Engineer: The target is a DUF695 domain-containing protein from Bacteroidota: MEELYVNREIRETLIDLAVENKTITFSRLNTGSDTGYNFQIPSDRDEFYEDLEAISLSEVKNGRPPLSSLVVYKGGSSSKPILEGFYDMCEELYDLSPETTKPNSKFLKSLQLKCHEYWKITDNFREFGPKNR

The starting nanobody, numbered sequentially along its chain, is: QVQLVESGGGLVQPGGSLRLSCVDSRSLVDRLVPNWYRQAPGKERELVAALTVTDRINYADSVKGRFTISRDNAKNTVYLQMRDLKPEDTAVYYCNLYSLLIRKGSPWGQGTQVTVSS

Here is the predicted structure of the unmutated complex.
């Protein structure tokens, strides 16, 4: 099995939030995961978003819901470019048409719900979640 | 810092073959969209091939049937196998990793020169 390098601090933070029925903003996730990225520097933001994309791709390839669905802008805007890119990612991963994903906040909320439901199942958390909880 | 390094270019006769390589130091080649572009003298950079994260492939019409994109995740490497090369394939070839989430490609490297001449 090929090893995929993902940012474990970001991933574990998102899993904890999934269990707690919570979402988080991009900036709070960055700070709360102690990544060291400075969001005022565009290249640091890009690297953060690439780390987040890699996490969601790894989860979906392993049959788990995309954790990046839990990351939102303050105020919940569905039209900002990063959120549009989330729909592009989902269209690719699930082979969906844009009519299924855009502009559809119900689609985003359904994936958030899948994250909350998946990670509250004790066996899933034990097997695939943080090991020191 | 530099994330992608292209290699494998050279001078080849029409009908020949070359295999280009692109090494990714961040190990994201299987989680982002690896692609190859080329830029001929006096022309804009154009997409040649893209290999999506679900193994779907998109080729430019001009290279279909002659070029094959592939990857080796254990080596963090993307390949472009070029066969039946033609003078119009002469260009600098660049690889790129495209992020779906941010709708943006990685910074461009120096590329690798392919020259097809009789």
């Amino acid at each position: 099995m090929e090893e995929l390098y993902v940012n474990r601090e970001i991933r574990e933070t998102l899993i904890d939030l999934a269990v707690e029925n919570k979402t988080i903003t991009f900036s709070r996730l960055n700070t709360g995961s102690d990544t060291g990225y400075n969001f005022q520097i565009p290249s640091d933001r890009d690297e953060f978003y690439e780390d987040l994309e890699a996490i969601s791709l790894s989860e979906v390839k392993n049959g788990r819901p995309p954790l990046s669905s839990l990351v939102v802008y303050k105020g919940g805007s569905s039209s900002k470019p990063i959120l549009e890119g989330f729909y592009d990612m989902c269209e690719e991963l699930y082979d969906l048409s844009p009519e299924t994903t855009k502009p559809n906040s119900k689609f985003l909320k359904s994936l958030q719900l899948k994250c909350h439901e998946y990670w509250k199942i004790t066996d899933n958390f034990r097997e695939f979640g943080p090991k020191n909880r | 810092q530099v994330q992608l390094v292209e290699s494998g270019g050279g001078l080849v006769q029409p009908g020949g073959s070359l295999r280009l390589s692109c090494v990714d130091s961040r190990s994201l080649v299987d989680r982002l969209v690896p692609n190859w572009y080329r830029q001929a003298p006096g022309k804009e950079r154009e997409l040649v091939a893209a290999l999506t994260v679900t193994d779907r492939i998109n080729y430019a019409d001009s290279v279909k049937g002659r070029f094959t994109i592939s990857r080796d995740n254990a080596k963090n490497t993307v390949y472009l196998q070029m066969r039946d090369l033609k003078p119009e394939d002469t260009a600098v070839y660049y690889c790129n990793l495209y992020s779906l989430l941010i709708r943006k490609g990685s910074p461009w490297g120096q590329g690798t020169q392919v020259t097809v001449s009789s």

Analyst: Every structure and binding verdict here comes from computation rather than experiment.

Engineer: What does R56H+I102V do to the nanobody?

Analyst: That mutant is expected to be a far weaker binder than the start, and it has no reliable docked position. Originally, R56 in CDR2 forms a salt bridge with target E92, while I102 in CDR3 rests against target D46 and Y49. Histidine is mostly neutral and valine is smaller, so charge pairing and packing may both suffer. The start remains the incumbent.

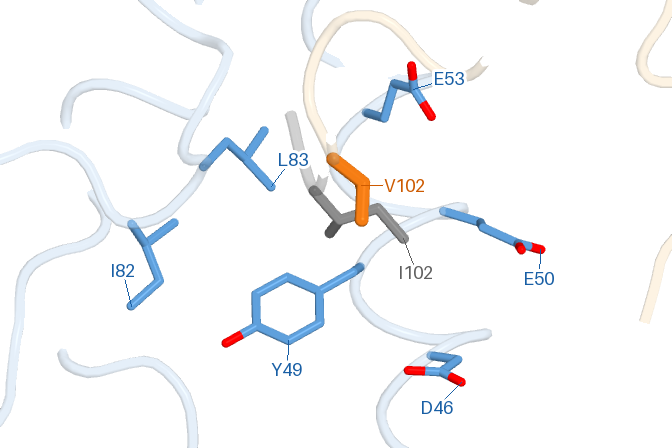
I102V near target D46, Y49 and E50, with the old side chain gray, the new one orange and target residues blue. Only one of the repeated predictions is pictured each time, with dashes for its possible hydrogen bonds; some don't hold up in repeat predictions, and the text doesn't count them.

Engineer: How about L100G+R103L, both in CDR3?

Analyst: A much weaker binder is expected, with no convincing pose. In the incumbent, L100 lies against target M89 and E92, and its backbone hydrogen-bonds to target E53. Binder R103 pairs with target E84 and D88. Glycine removes a packing side chain and loosens the loop, while leucine removes a charge. Either could be responsible.

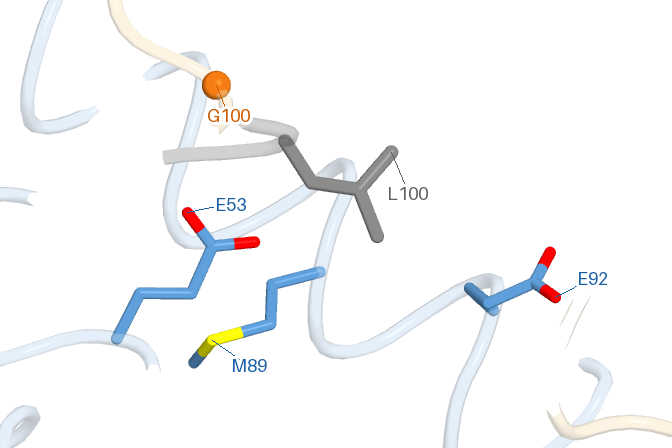
L100G laid onto the earlier pose, beside target E53, M89 and E92.

Engineer: And S99I+L101E, in the same loop?

Analyst: This too is expected to be a far weaker binder, and its placement is uncertain. Binder S99 normally hydrogen-bonds to target E53, which an isoleucine side chain cannot do. Binder L101 nestles against target L52, E53 and F86, so glutamate would probably bury a negative charge among oily residues and beside another acid.

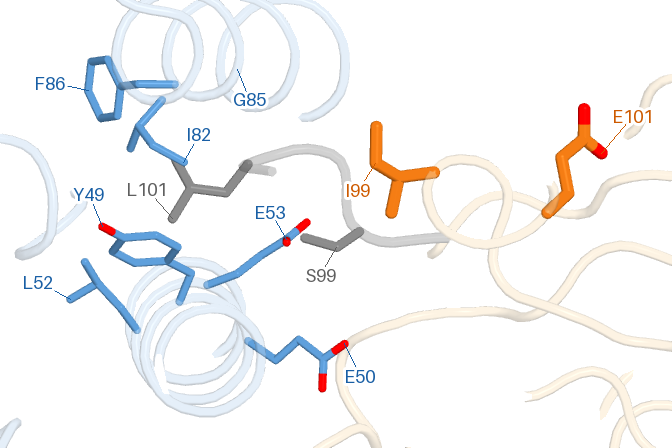
S99I+L101E overlaid on the earlier pose, near target L52, E53 and F86.

Engineer: What happens with T54K+I102M?

Analyst: It is expected to be a stronger binder and becomes the incumbent. In CDR2, T54 hydrogen-bonds to target E92, whereas K54 lies along target L93 and forms a salt bridge with D95. Binder M102 keeps isoleucine's contacts with target D46 and Y49 and adds E50. Both an extra positive charge and a flexible packing chain plausibly suit this acidic surface, but their contributions cannot be separated.

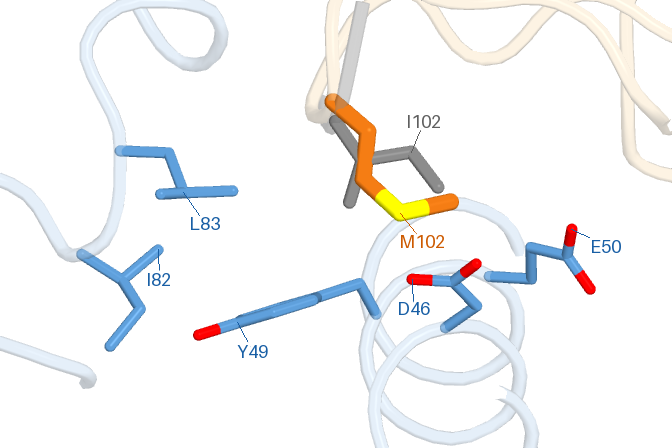
I102M beside target D46, Y49 and E50.

Engineer: On that background, what does R26Q do?

Analyst: The mutant is expected to be a much weaker binder, lacking a dependable pose. The incumbent's R26, in CDR1, forms salt bridges with target E47 and E50. Glutamine is polar but uncharged, so this single mutation suggests that the charge helps anchor the loop.

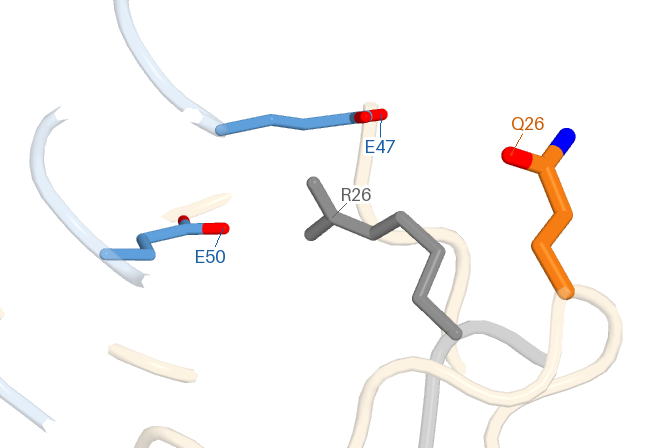
R26Q placed on the earlier pose, with target E47 and E50.

Engineer: What about P34S in CDR1?

Analyst: A stronger binder is expected, so S34 is carried forward. Neither proline nor serine touches the target steadily, although binder K54 gains packing and a backbone hydrogen bond with target E92. Replacing the rigid proline may let nearby loops settle differently, but no direct contact explains the gain.

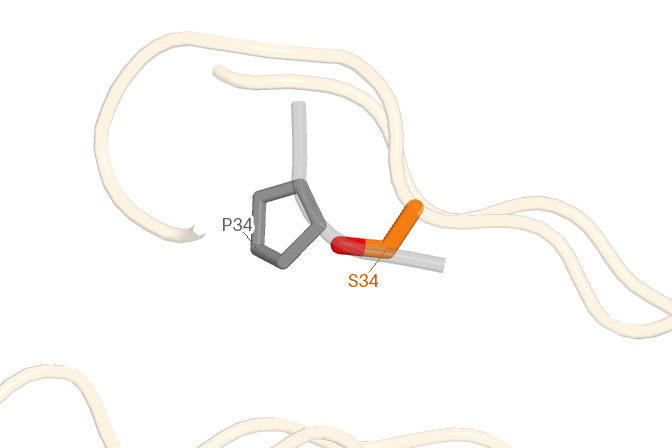
P34S, with no target residue close enough to draw.

Engineer: How does M102K fare?

Analyst: It is expected to be a weaker binder, so methionine stays. Lysine still lies against target D46 and Y49 and adds salt bridges to D46 and E50. However, its packing against E50 disappears, and binder L101 loses contact with target Y49. Snug packing seems to be worth more here than extra charge pairs.

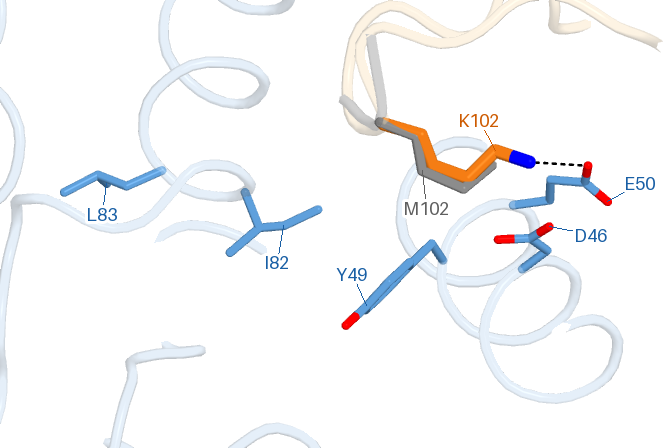
M102K near target D46, Y49 and E50.

Engineer: And R26I+V53I?

Analyst: That pair is expected to give a far weaker binder, with no trustworthy placement. Isoleucine cannot reproduce binder R26's salt bridges to target E47 and E50, which echoes R26Q. Binder V53 in CDR2 sits against target L57 and E92, where added bulk might also hurt, though its share is unknown.

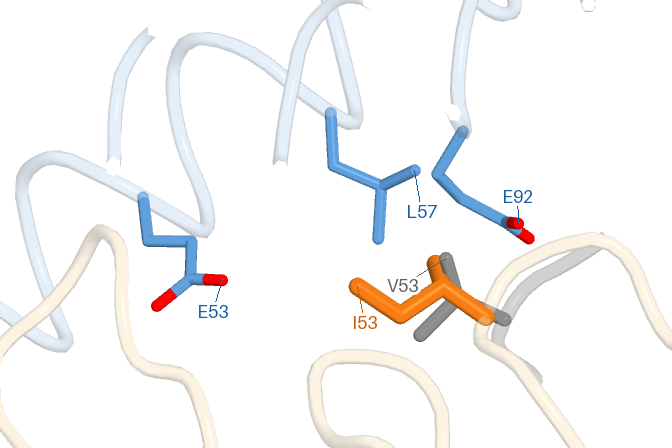
V53I superimposed on the earlier pose, near target E53, L57 and E92.

Engineer: What comes of L100F+R103Y?

Analyst: The expectation is a much weaker binder, again without a settled pose. The incumbent's L100 fits against target D88, M89 and E92, while its R103 lies over target E84 and G85 and pairs with D88. Aromatic rings may fit poorly against this helix, and tyrosine gives up the positive charge.

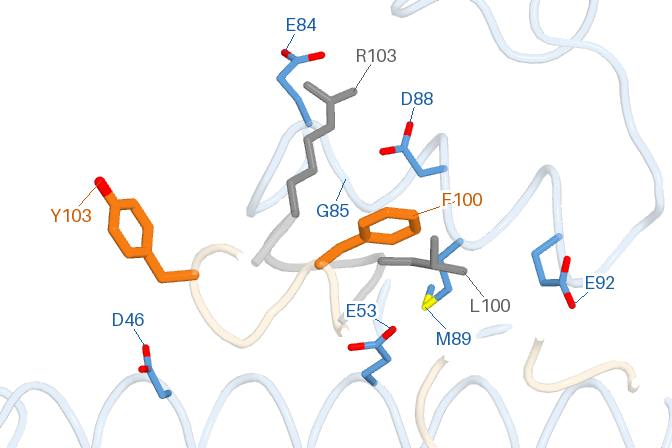
L100F+R103Y laid onto the earlier pose, with target E84, D88, M89 and E92.

Engineer: How does S99H compare with the incumbent?

Analyst: It is expected to be a weaker binder and is dropped. Histidine keeps the hydrogen bond to target E53 and adds packing against E50 and E53, while CDR1 gains contacts with target D51, L57 and K61. Yet binder V53 loses target L57, and binder L101 loses target Y49. The larger ring may shift the nanobody away from more useful hydrophobic contacts.

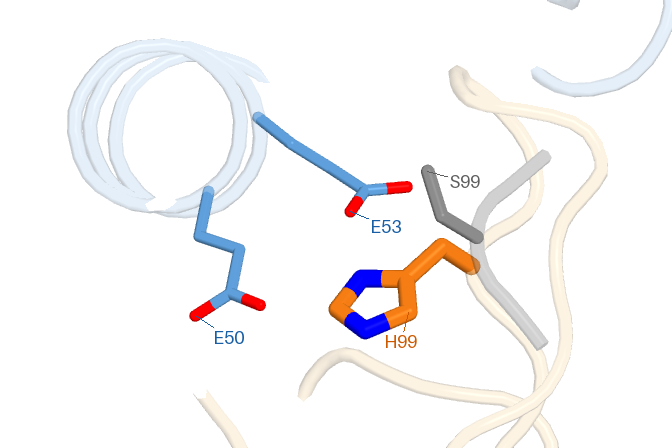
S99H beside target E50 and E53.

Engineer: What about L32M+R56N?

Analyst: A far weaker binder is expected. In CDR1, L32 only grazes target E53, whereas methionine rests against target E50. Binder R56 has salt bridges to target E92 and D95 and a hydrogen bond to E92's backbone, but asparagine hardly reaches either residue. Binder K54 and L101 also lose packing against target E92 and Y49, respectively. The missing charge is a likely cause, although it is not tested alone.

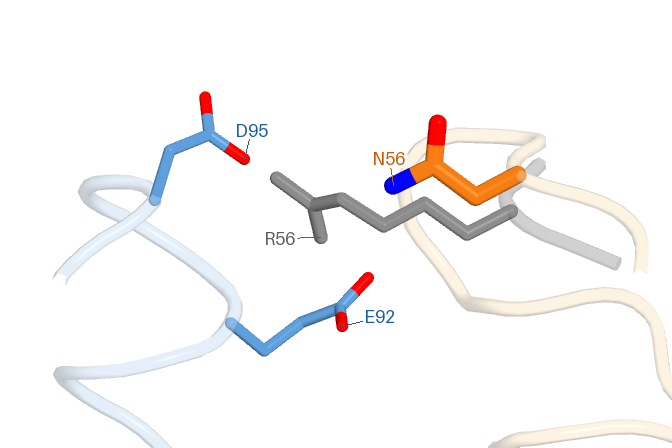
R56N with target E92 and D95.

Engineer: What does S99D do?

Analyst: This mutant is expected to be a much weaker binder and cannot be placed reliably. Serine's hydroxyl can donate a hydrogen bond to target E53, whereas aspartate would probably repel that acid and nearby E50.

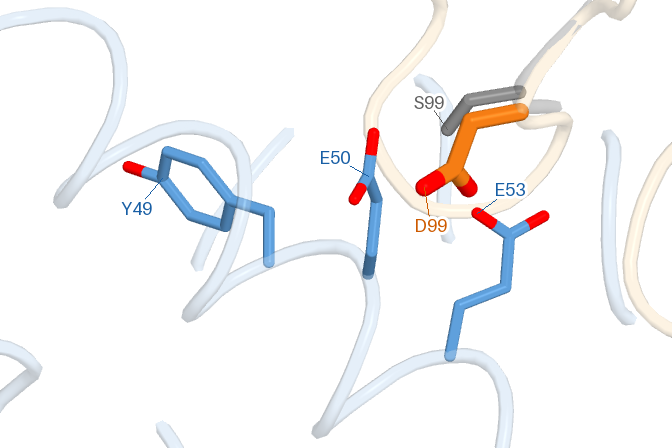
S99D overlaid on the earlier pose, near target Y49, E50 and E53.

Engineer: And R56K?

Analyst: It is expected to be a stronger binder and takes over as incumbent. Lysine keeps the salt bridges to target E92 and D95, though not the hydrogen bond to E92's backbone. Binder R26 gains a salt bridge to target D51, and binder V53 a backbone hydrogen bond to target K61. Meanwhile, binder R31 loses its hydrogen bond to target Y5, and binder K54 its contacts with E92. With such mixed changes the cause is unclear, but lysine may allow a better seating while preserving the charge.

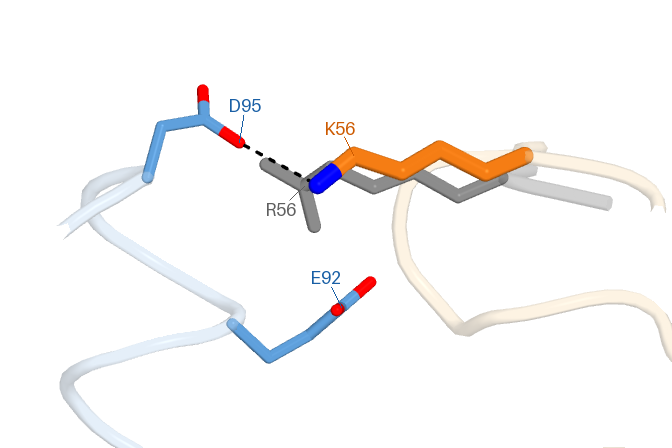
R56K with target E92 and D95.

Engineer: What happens with L100K?

Analyst: The result is expected to be a far weaker binder. Lysine retains the backbone hydrogen bond to target E53 and the packing against D88, M89 and E92. It also forms a salt bridge with E92, but binder K56 loses its own. The lysines may compete for one acid, so a hydrophobic side chain is sacrificed for little return.

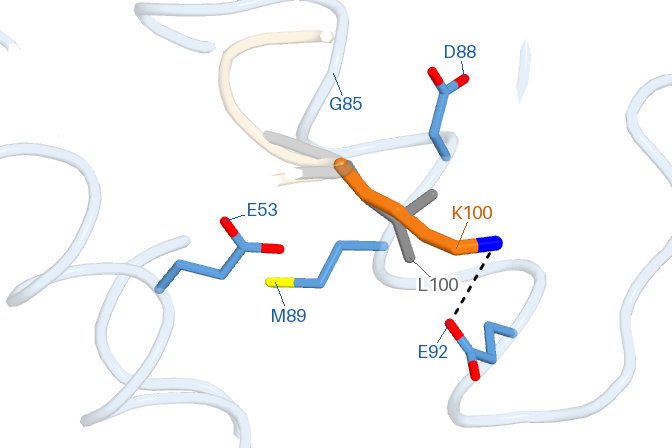
L100K among target E53, D88, M89 and E92.

Engineer: How about L101F?

Analyst: A weaker binder is expected, so leucine stays. Phenylalanine keeps the contacts with target L52, E53, L83 and F86 and reaches S68, but loses Y49. Binder L28 also comes away from target E50. The pocket appears to accept the ring at some cost to the surrounding fit.

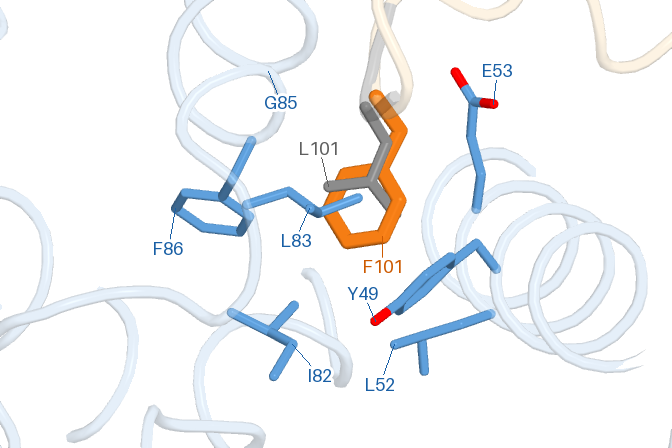
L101F among target Y49, L52, L83 and F86.

Engineer: Which design comes out best overall?

Analyst: The one carrying P34S+T54K+R56K+I102M. It is expected to be a far stronger binder than the start, with moderate confidence in its modelled interface: QVQLVESGGGLVQPGGSLRLSCVDSRSLVDRLVSNWYRQAPGKERELVAALTVKDKINYADSVKGRFTISRDNAKNTVYLQMRDLKPEDTAVYYCNLYSLLMRKGSPWGQGTQVTVSS

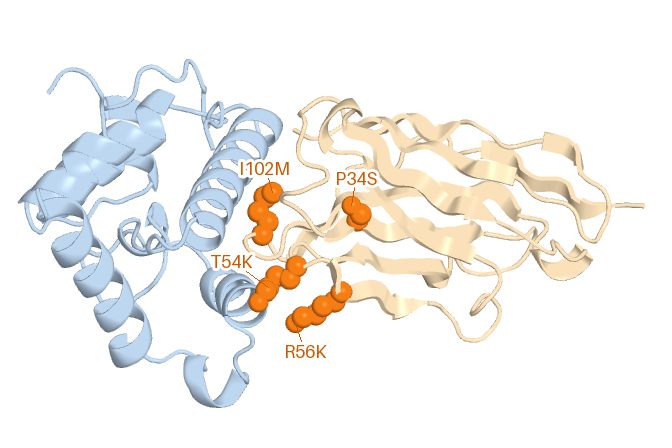
The final complex, with the target pale blue, the binder pale orange and side chains that differ from the start as orange spheres.

Engineer: So what does this target want from a binder?

Analyst: The predictions favor a hydrophobic CDR3 center surrounded by positive charges. Binder L100 covers target M89, L101 fills the pocket around target Y49, L52, L83 and F86, and M102 lies against target D46 and Y49. Target E53 holds this loop through the backbone of L100 and L101 and through small, polar S99.

Around that center, binder R26 meets target E50 and D51, K54 and K56 meet the target's E92 and D95 patch, and R103 and K104 meet target D88 and D46, respectively. Away from the interface, serine is preferred to proline at binder position 34.

The predictions disfavor neutralizing binder position 26, and probably 56 and 103, which lose their charge only in paired mutations. They also argue against acid or bulk at 99, phenylalanine at 101, and lysine at 100 or 102. Even on this acidic target, a new salt bridge is not expected to repay the loss of a well-fitted hydrophobic side chain.